The target is a SnoaL-like domain-containing protein from Lentilactobacillus, possibly one domain of a longer chain. The binding site is mostly helical, with small contributions from loops, and mixes hydrophobic side chains with polar and acidic ones.

Target sequence: MSEKEQTINQYFQLSDQASKSQAALHSIIELFADDAEIFGATGETCAGTKAITNFFTDFFNRNVKLKHLCHVFMADNHYKAEWAVSGQKKTGDLFALHGYDTYEFDSTNHIKYLKVTIAN

The binder is a nanobody, numbered sequentially along its chain rather than by an antibody scheme.

Starting design: QVQLQESGGGLEQPGGSLRLSCATSGVPSRRLIMGWYRQAPGKQRELVATFSSRLGADYADFVEGRFTISRDNAKNTVYLQMNGLRPEDTAVYYCHAARWNVATLEELHYWGQGTQVTVSS

Modelled complex:
């Protein structure tokens, strides 16, 4: 398993824990480069440590339970992940989503680019 | 193995100041969520302040701006500057650290042995 594939698997493992563990929240944010960019499924963009910290903090405050399955693969010279998640919002509402991530890494194995797409 | 060592407690008058220190070993403190908790006789241990590189500083409401948490990465040491001390601040103060262990999929917690802070009435 490549170092980049390990990082992506950690990202999903941490995503399942970050709503109930500040250490997991800290660790998922640590996977990103200081100048990383996230392109979210609803068109939002986050660039840099402060924006990414706020993005994940807000996300895990709103989504109190998450369980992911993921499959990491290579396509178009990028690491990608197909994922499915079941979740519960803070309001109590249940949801399930299916999607794909595209990743780029910097030279220190930190995520520099993440694009999230919801599949239907 | 992470170890935490507190120092800097003592006896002070109301309105006075103390600076607590917590030295970490085993893991660089920048990779930890560091915190201070306190426990007065007959009370439950309560959070005072937390600090981490990604999440910043956060304080319990009772601190009311009197305490400041900070970190010196070169020394792997976290500080709690306590100003405007009140008799209600009398407690054993514990350094705390947390991190996520990806190998075991669990949040790990580490505690110091505590340092006594006493504010005369």
């Amino acid at each position: 398993m490549s170092e980049k594939e390990q990082t992506i698997n950690q990202y999903f493992q941490l995503s399942d824990q970050a709503s109930k563990s500040q250490a997991a929240l800290h660790s998922i944010i640590e996977l990103f480069a200081d100048d990383a960019e996230i392109f979210g499924a609803t068109g939002e963009t986050c660039a840099g440590t402060k924006a990414i910290t706020n993005f994940f903090t807000d996300f895990f405050n709103r989504n109190v339970k998450l369980k992911h399955l993921c499959h990491v693969f290579m396509a178009d010279n990028h690491y990608k992940a197909e994922w499915a998640v079941s979740g519960q919002k803070k309001t109590g509402d249940l949801f399930a989503l299916h999607g794909y991530d595209t990743y780029e890494f910097d030279s220190t194995n930190h995520i520099k680019y993440l694009k999230v797409t919801i599949a239907n | 193995q992470v170890q935490l060592q507190e120092s800097g407690g003592g006896l002070e008058q109301p309105g006075g100041s103390l600076r607590l220190s917590c030295a970490t070993s085993g893991v660089p403190s920048r990779r930890l969520i560091m915190g201070w908790y306190r426990q007065a006789p007959g009370k439950q241990r309560e959070l005072v302040a937390t600090f981490s590189s990604r999440l910043g500083a956060d304080y319990a409401d009772f601190v009311e701006g009197r305490f400041t948490i900070s970190r010196d990465n070169a020394k792997n040491t976290v500080y709690l500057q306590m100003n405007g001390l009140r008799p209600e601040d009398t407690a054993v103060y514990y350094c705390h650290a947390a991190r996520w262990n990806v190998a075991t999929l669990e949040e790990l917690h580490y505690w110091g042995q505590g340092t006594q802070v006493t504010v005369s009435s």

The structures and binding outcomes here are all computed predictions, not experimental measurements. Each round mutates the parent, the best design so far.

## Round 1: I33N+V102T

When I33N+V102T is applied, predicted contact with the target should weaken sharply. In the parent, Ile33 in CDR1 packs against target Gln22, Ala23 and His26, and Val102 in CDR3 against target Gln10. The variant cannot be placed reliably on the target. Both mutations make a hydrophobic side chain polar, which may undermine that packing.

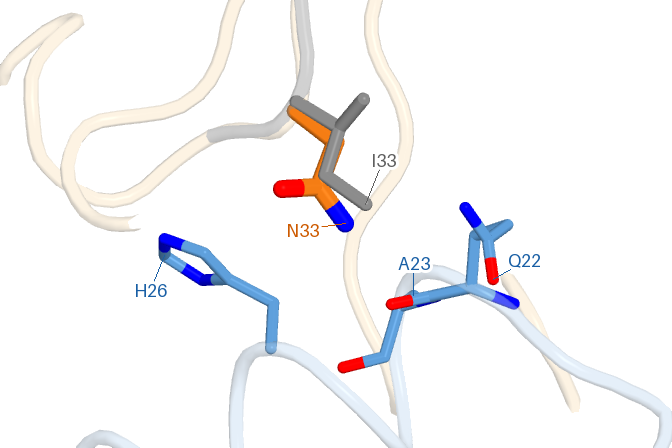
I33N near target Gln22, Ala23 and His26, overlaid on the parent's pose, with the old side chain gray, the new one orange and target residues blue. Dashes in these pictures mark polar contacts in a single prediction; a bond that most other predictions lack is treated as absent in the text.

## Round 2: R54N+L55M

Relative to the parent, R54N+L55M makes the predicted interaction weaker. In the parent's CDR2, Arg54 forms salt bridges with target Glu30 and Asp34, while Leu55 rests on target Leu25 and His26. No dependable pose emerges for the variant. Short, neutral asparagine cannot form those salt bridges, though the flexible methionine may also contribute.

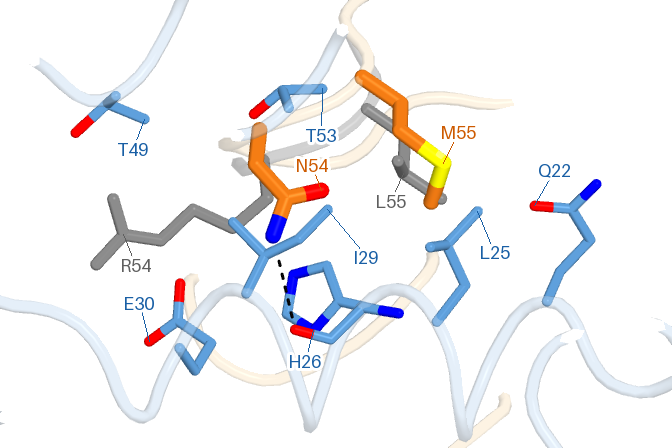
R54N+L55M with target Leu25, His26, Ile29, Glu30 and Thr49.

## Round 3: W100F+L105N

Per the model, binding moves upward after W100F+L105N, and the variant becomes the parent. Phe100 keeps the tryptophan's packing on target Leu14, Gln17, Ala23 and Ala24, giving up Ser21. Residue 105 shifts from target Gln13 to Gln17, and binder Val102 gains target Gln13 and Leu14. The smaller ring may let CDR3 settle closer, but neither mutation is tested alone.

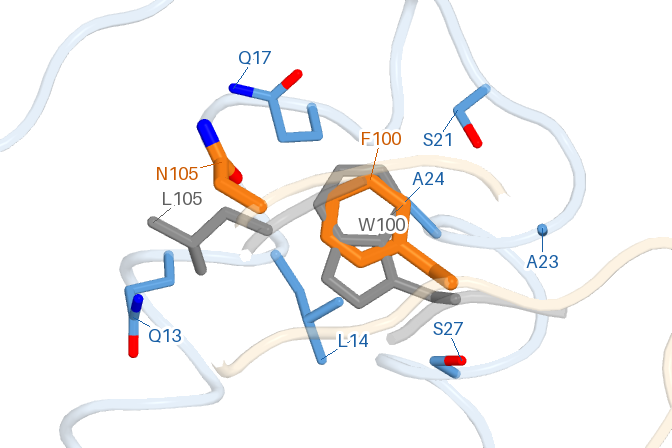
W100F+L105N with target Gln13, Leu14, Gln17, Ala23 and Ala24.

## Round 4: L55R+F100Y

L55R+F100Y seems to strongly disfavor complex formation in the model. Arg55 leaves target Leu25 and His26 and only grazes Thr53. Tyr100 keeps the ring's contacts and adds target Ser21, but binder Arg54 loses target His26 and binder Asn105 loses target Gln17. A charge replacing hydrophobic packing is a plausible cause, though the added hydroxyl may share the blame.

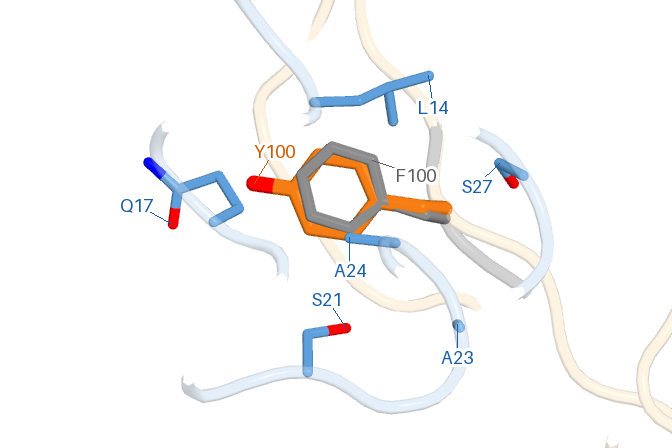
F100Y with target Leu14, Gln17, Ser21, Ala23 and Ala24.

## Round 5: F100V+N105L

The F100V+N105L variant is predicted to bind much worse, and its pose is uncertain. Valine probably cannot span the target surface from Leu14 to Ala24 as the ring does. Leu105 replaces the asparagine lying against target Gln17, but the starting design tolerates that leucine, which casts more suspicion on the valine.

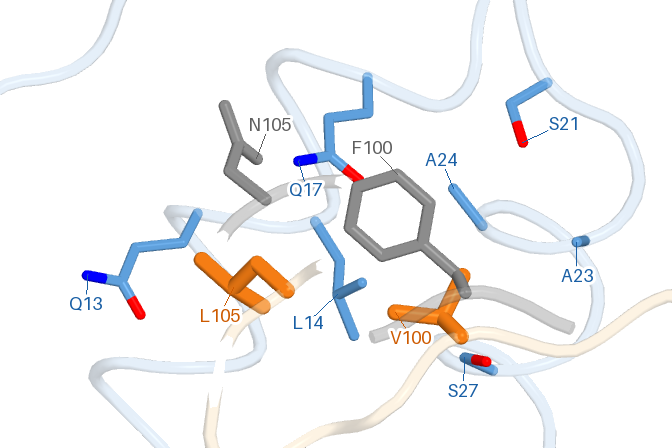
F100V+N105L with target Gln13, Leu14, Gln17, Ala23 and Ala24.

## Round 6: R54H+L55Q

The R54H+L55Q variant's predicted affinity probably sinks below the parent's. His54 keeps the arginine's packing and hydrogen-bonds to target Glu30, but loses the salt bridge to Asp34 and the hydrogen bonds to Thr49 and the Phe32 backbone. Polar Gln55 merely brushes target Leu25, and binder Ser53 loses its hydrogen bond to target His26. Lost charge and lost packing could both matter.

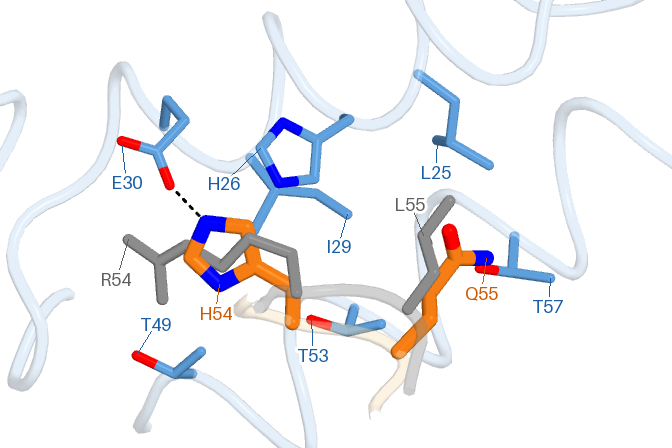
R54H+L55Q with target Leu25, His26, Ile29, Glu30 and Thr49.

## Round 7: R54F+N105H

With R54F+N105H, the modelled interaction should weaken greatly. Phe54 still packs on target His26, Ile29, Glu30 and Thr49, but offers no salt bridge or hydrogen bond. His105 leaves target Gln17 and scarcely reaches Gln13, while binder Ser53 and Leu55 both lose target His26. Bulk alone appears a poor substitute for charge at 54.

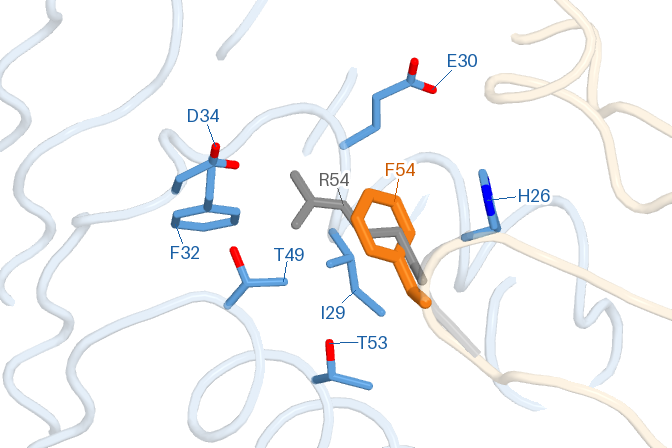
R54F with target His26, Ile29, Glu30, Asp34 and Thr49.

## Round 8: R99Y+F100L

R99Y+F100L makes the predicted interaction far weaker, leaving no trustworthy pose. The parent's Arg99 only skims target Ala23, whereas Phe100 is well packed. As with valine, leucine may lack the broad, flat face this surface suits, although Tyr99 could also disturb the loop.

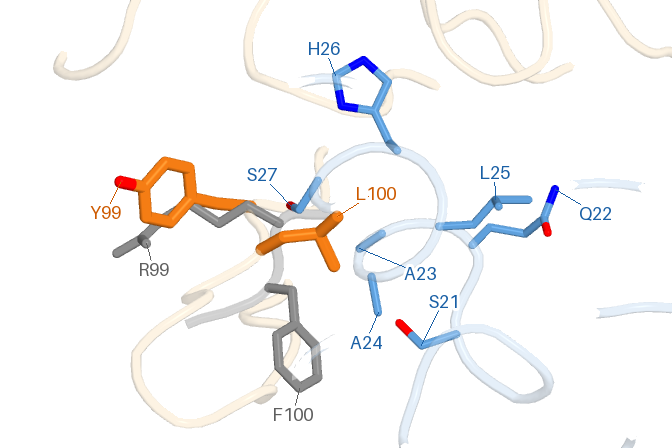
R99Y+F100L overlaid on the parent's pose, near target Ser21, Ala23 and Ala24.

## Round 9: S52K+L55F

After S52K+L55F, computed binding moves downward. Ser52 lightly touches target His26, but Lys52 finds no lasting partner. Phe55 lies on target Thr49 and Lys50 instead of Leu25 and His26, and binder Ser53 and Arg54 lose target His26 too. The larger side chains seem to push CDR2 off its seat.

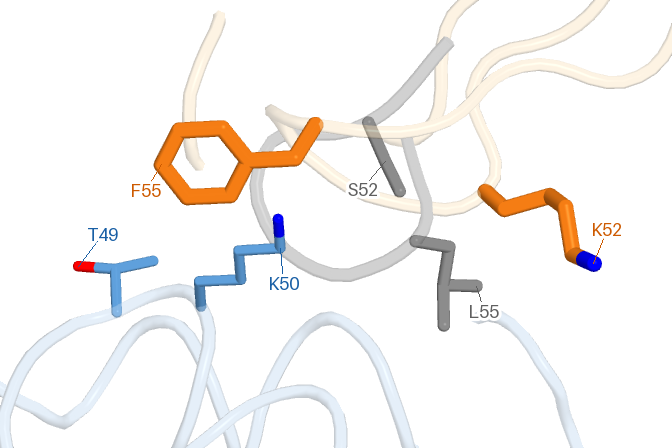
S52K+L55F with target Thr49 and Lys50, the old binder overlaid on the new pose.

## Round 10: R54K+V102L

R54K+V102L seems to favor complex formation in the model, and both mutations carry forward. Lys54 keeps the salt bridge to target Asp34, gives up Phe32 and Thr49, and hydrogen-bonds through its backbone to His26. Leu102 keeps the packing on target Gln10, Gln13 and Leu14 and adds a backbone hydrogen bond to Gln13. Binder Asn105 and Glu107 gain hydrogen bonds to target Gln13 and the Ala23 backbone, respectively. Retained charge and a better-seated CDR3 may together explain the gain.

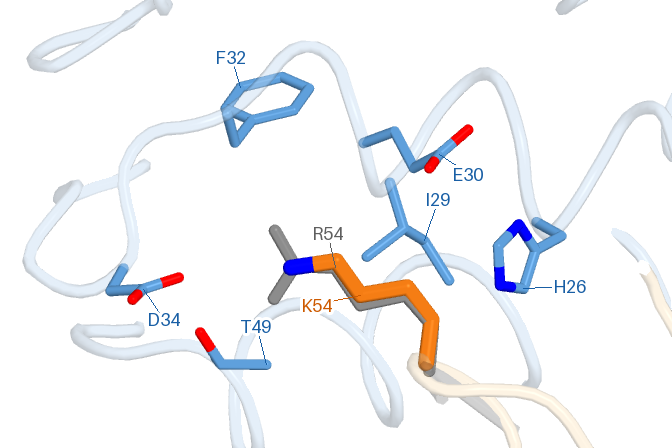
R54K with target His26, Ile29, Glu30 and Asp34.

## Round 11: S52A+L102V

The S52A+L102V variant is expected to bind worse than the parent. Ala52 packs on target His26 as serine does. Val102 keeps the leucine's packing partners, but the hydrogen bonds gained in round 10 at binder positions 54, 102, 105 and 107 disappear. This suggests that leucine helps hold the interface in register.

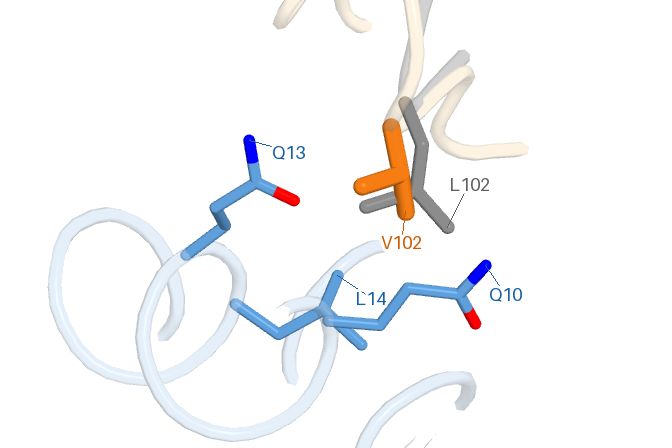
L102V with target Gln10, Gln13 and Leu14.

## Round 12: R31K+N101D

The R31K+N101D variant's computed affinity probably rises above the parent's, and it becomes the new parent. In CDR1, Arg31 only grazes target His26 and Glu30, whereas Lys31 forms a salt bridge with Glu30. Residue 101 has no stable target contact before or after. The salt bridge is the visible explanation, but an indirect effect of Asp101 remains possible.

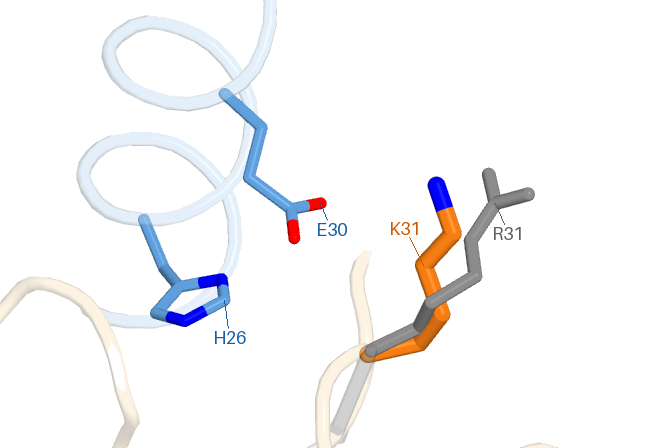
R31K with target His26 and Glu30.

## Round 13: A98V+E107Y

When A98V+E107Y is applied, predicted binding should fall steeply. The parent's Glu107 hydrogen-bonds to target Ser21 and the Ala23 backbone, while Ala98 makes only glancing contact with Ala23. The variant has no reliable pose. Tyrosine probably cannot reproduce the carboxylate's bonds, and branched valine could also strain the base of CDR3.

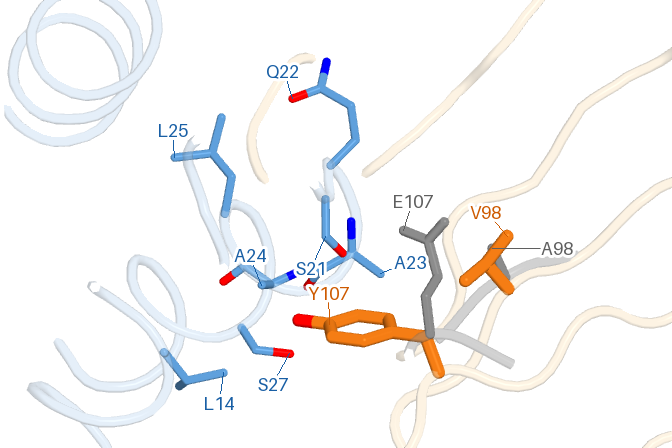
A98V+E107Y overlaid on the parent's pose, near target Ser21, Gln22 and Ala23.

## Round 14: S52A+A98Y

S52A+A98Y makes the predicted interaction neither stronger nor weaker, so the parent stays. Ala52 keeps target His26, and Tyr98 packs more fully on target Ala23. Binder Lys54 gains target Thr49 and a salt bridge to Glu30, but both it and Ser53 lose target His26. Gains and losses may cancel.

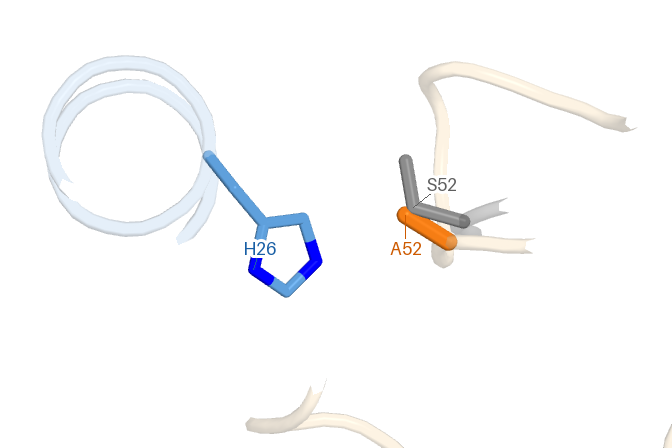
S52A with target His26.

## Round 15: P28A+A98Y

Per the model, binding moves neither up nor down after P28A+A98Y, and neither mutation is kept. Residue 28 makes no lasting contact with the target. Tyr98 again packs on target Ala23, while binder Glu107 loses its hydrogen bond to that residue's backbone. Position 98 appears to accept a large ring without net benefit.

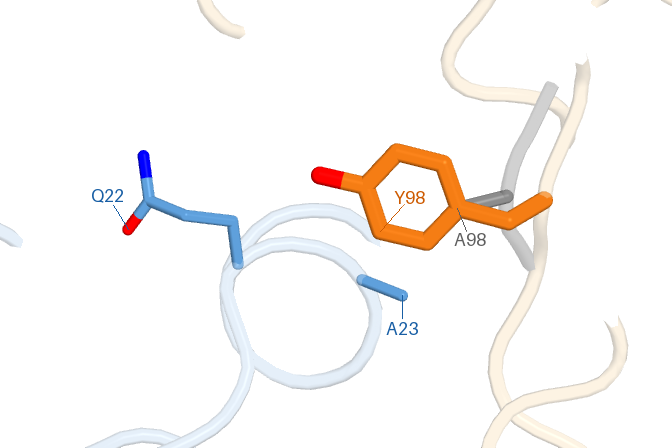
A98Y with target Gln22 and Ala23.

## Round 16: S52A+D58K

S52A+D58K seems to leave modelled complex formation unaffected, and the parent stands. Ala52 still packs on target His26, and Lys58 brushes target Gln22, which Asp58 does not steadily reach. Binder Ser53 and Lys54 lose their hydrogen bonds to target His26, while binder Arg30 gains one through its backbone. S52A is now part of two neutral variants, which points to L102V as the likelier cause of the drop in round 11.

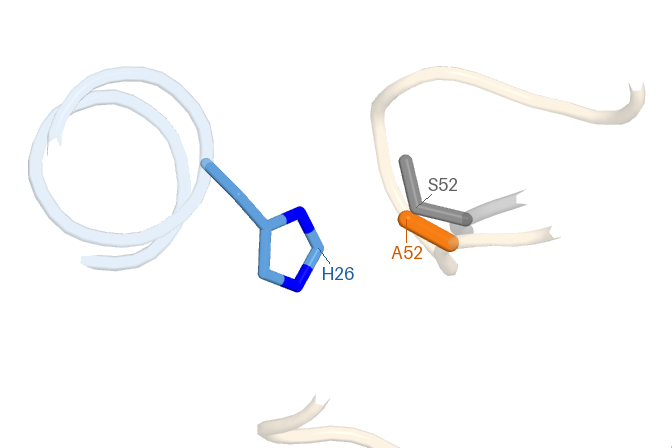
S52A beside target His26.

## What this target wants

The best design comes from round 12 and is predicted to bind far better than the start, with a confidently modelled interface. It carries R31K+R54K+W100F+N101D+V102L+L105N.

Final design: QVQLQESGGGLEQPGGSLRLSCATSGVPSRKLIMGWYRQAPGKQRELVATFSSKLGADYADFVEGRFTISRDNAKNTVYLQMNGLRPEDTAVYYCHAARFDLATNEELHYWGQGTQVTVSS

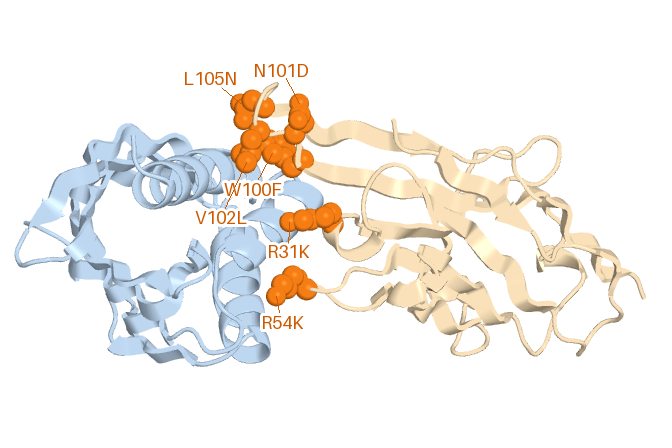
The final complex, with the target pale blue, the binder pale orange and side chains that differ from the start as orange spheres.

Because mutations come in pairs, individual preferences are inferences. In CDR1 and CDR2, the predictions favor positive charge facing the target's acids: Lys31 for Glu30 and Lys54 for Asp34. They also favor hydrophobic Ile33 and Leu55 around target His26, with a small residue at binder 52 and Ser53 as a hydrogen-bond partner.

In CDR3, they favor phenylalanine at 100 across target Leu14, Gln17, Ala23 and Ala24, and leucine at 102 against target Gln10, Gln13 and Leu14. Polar partners complete the interface: Asn105 for target Gln13, and Glu107 for target Ser21 and the Ala23 backbone.

The predictions argue against a neutral residue at binder 54, replacing Leu55, an aliphatic side chain at 100, polar substitutions at 33 and 102, and tyrosine at 107.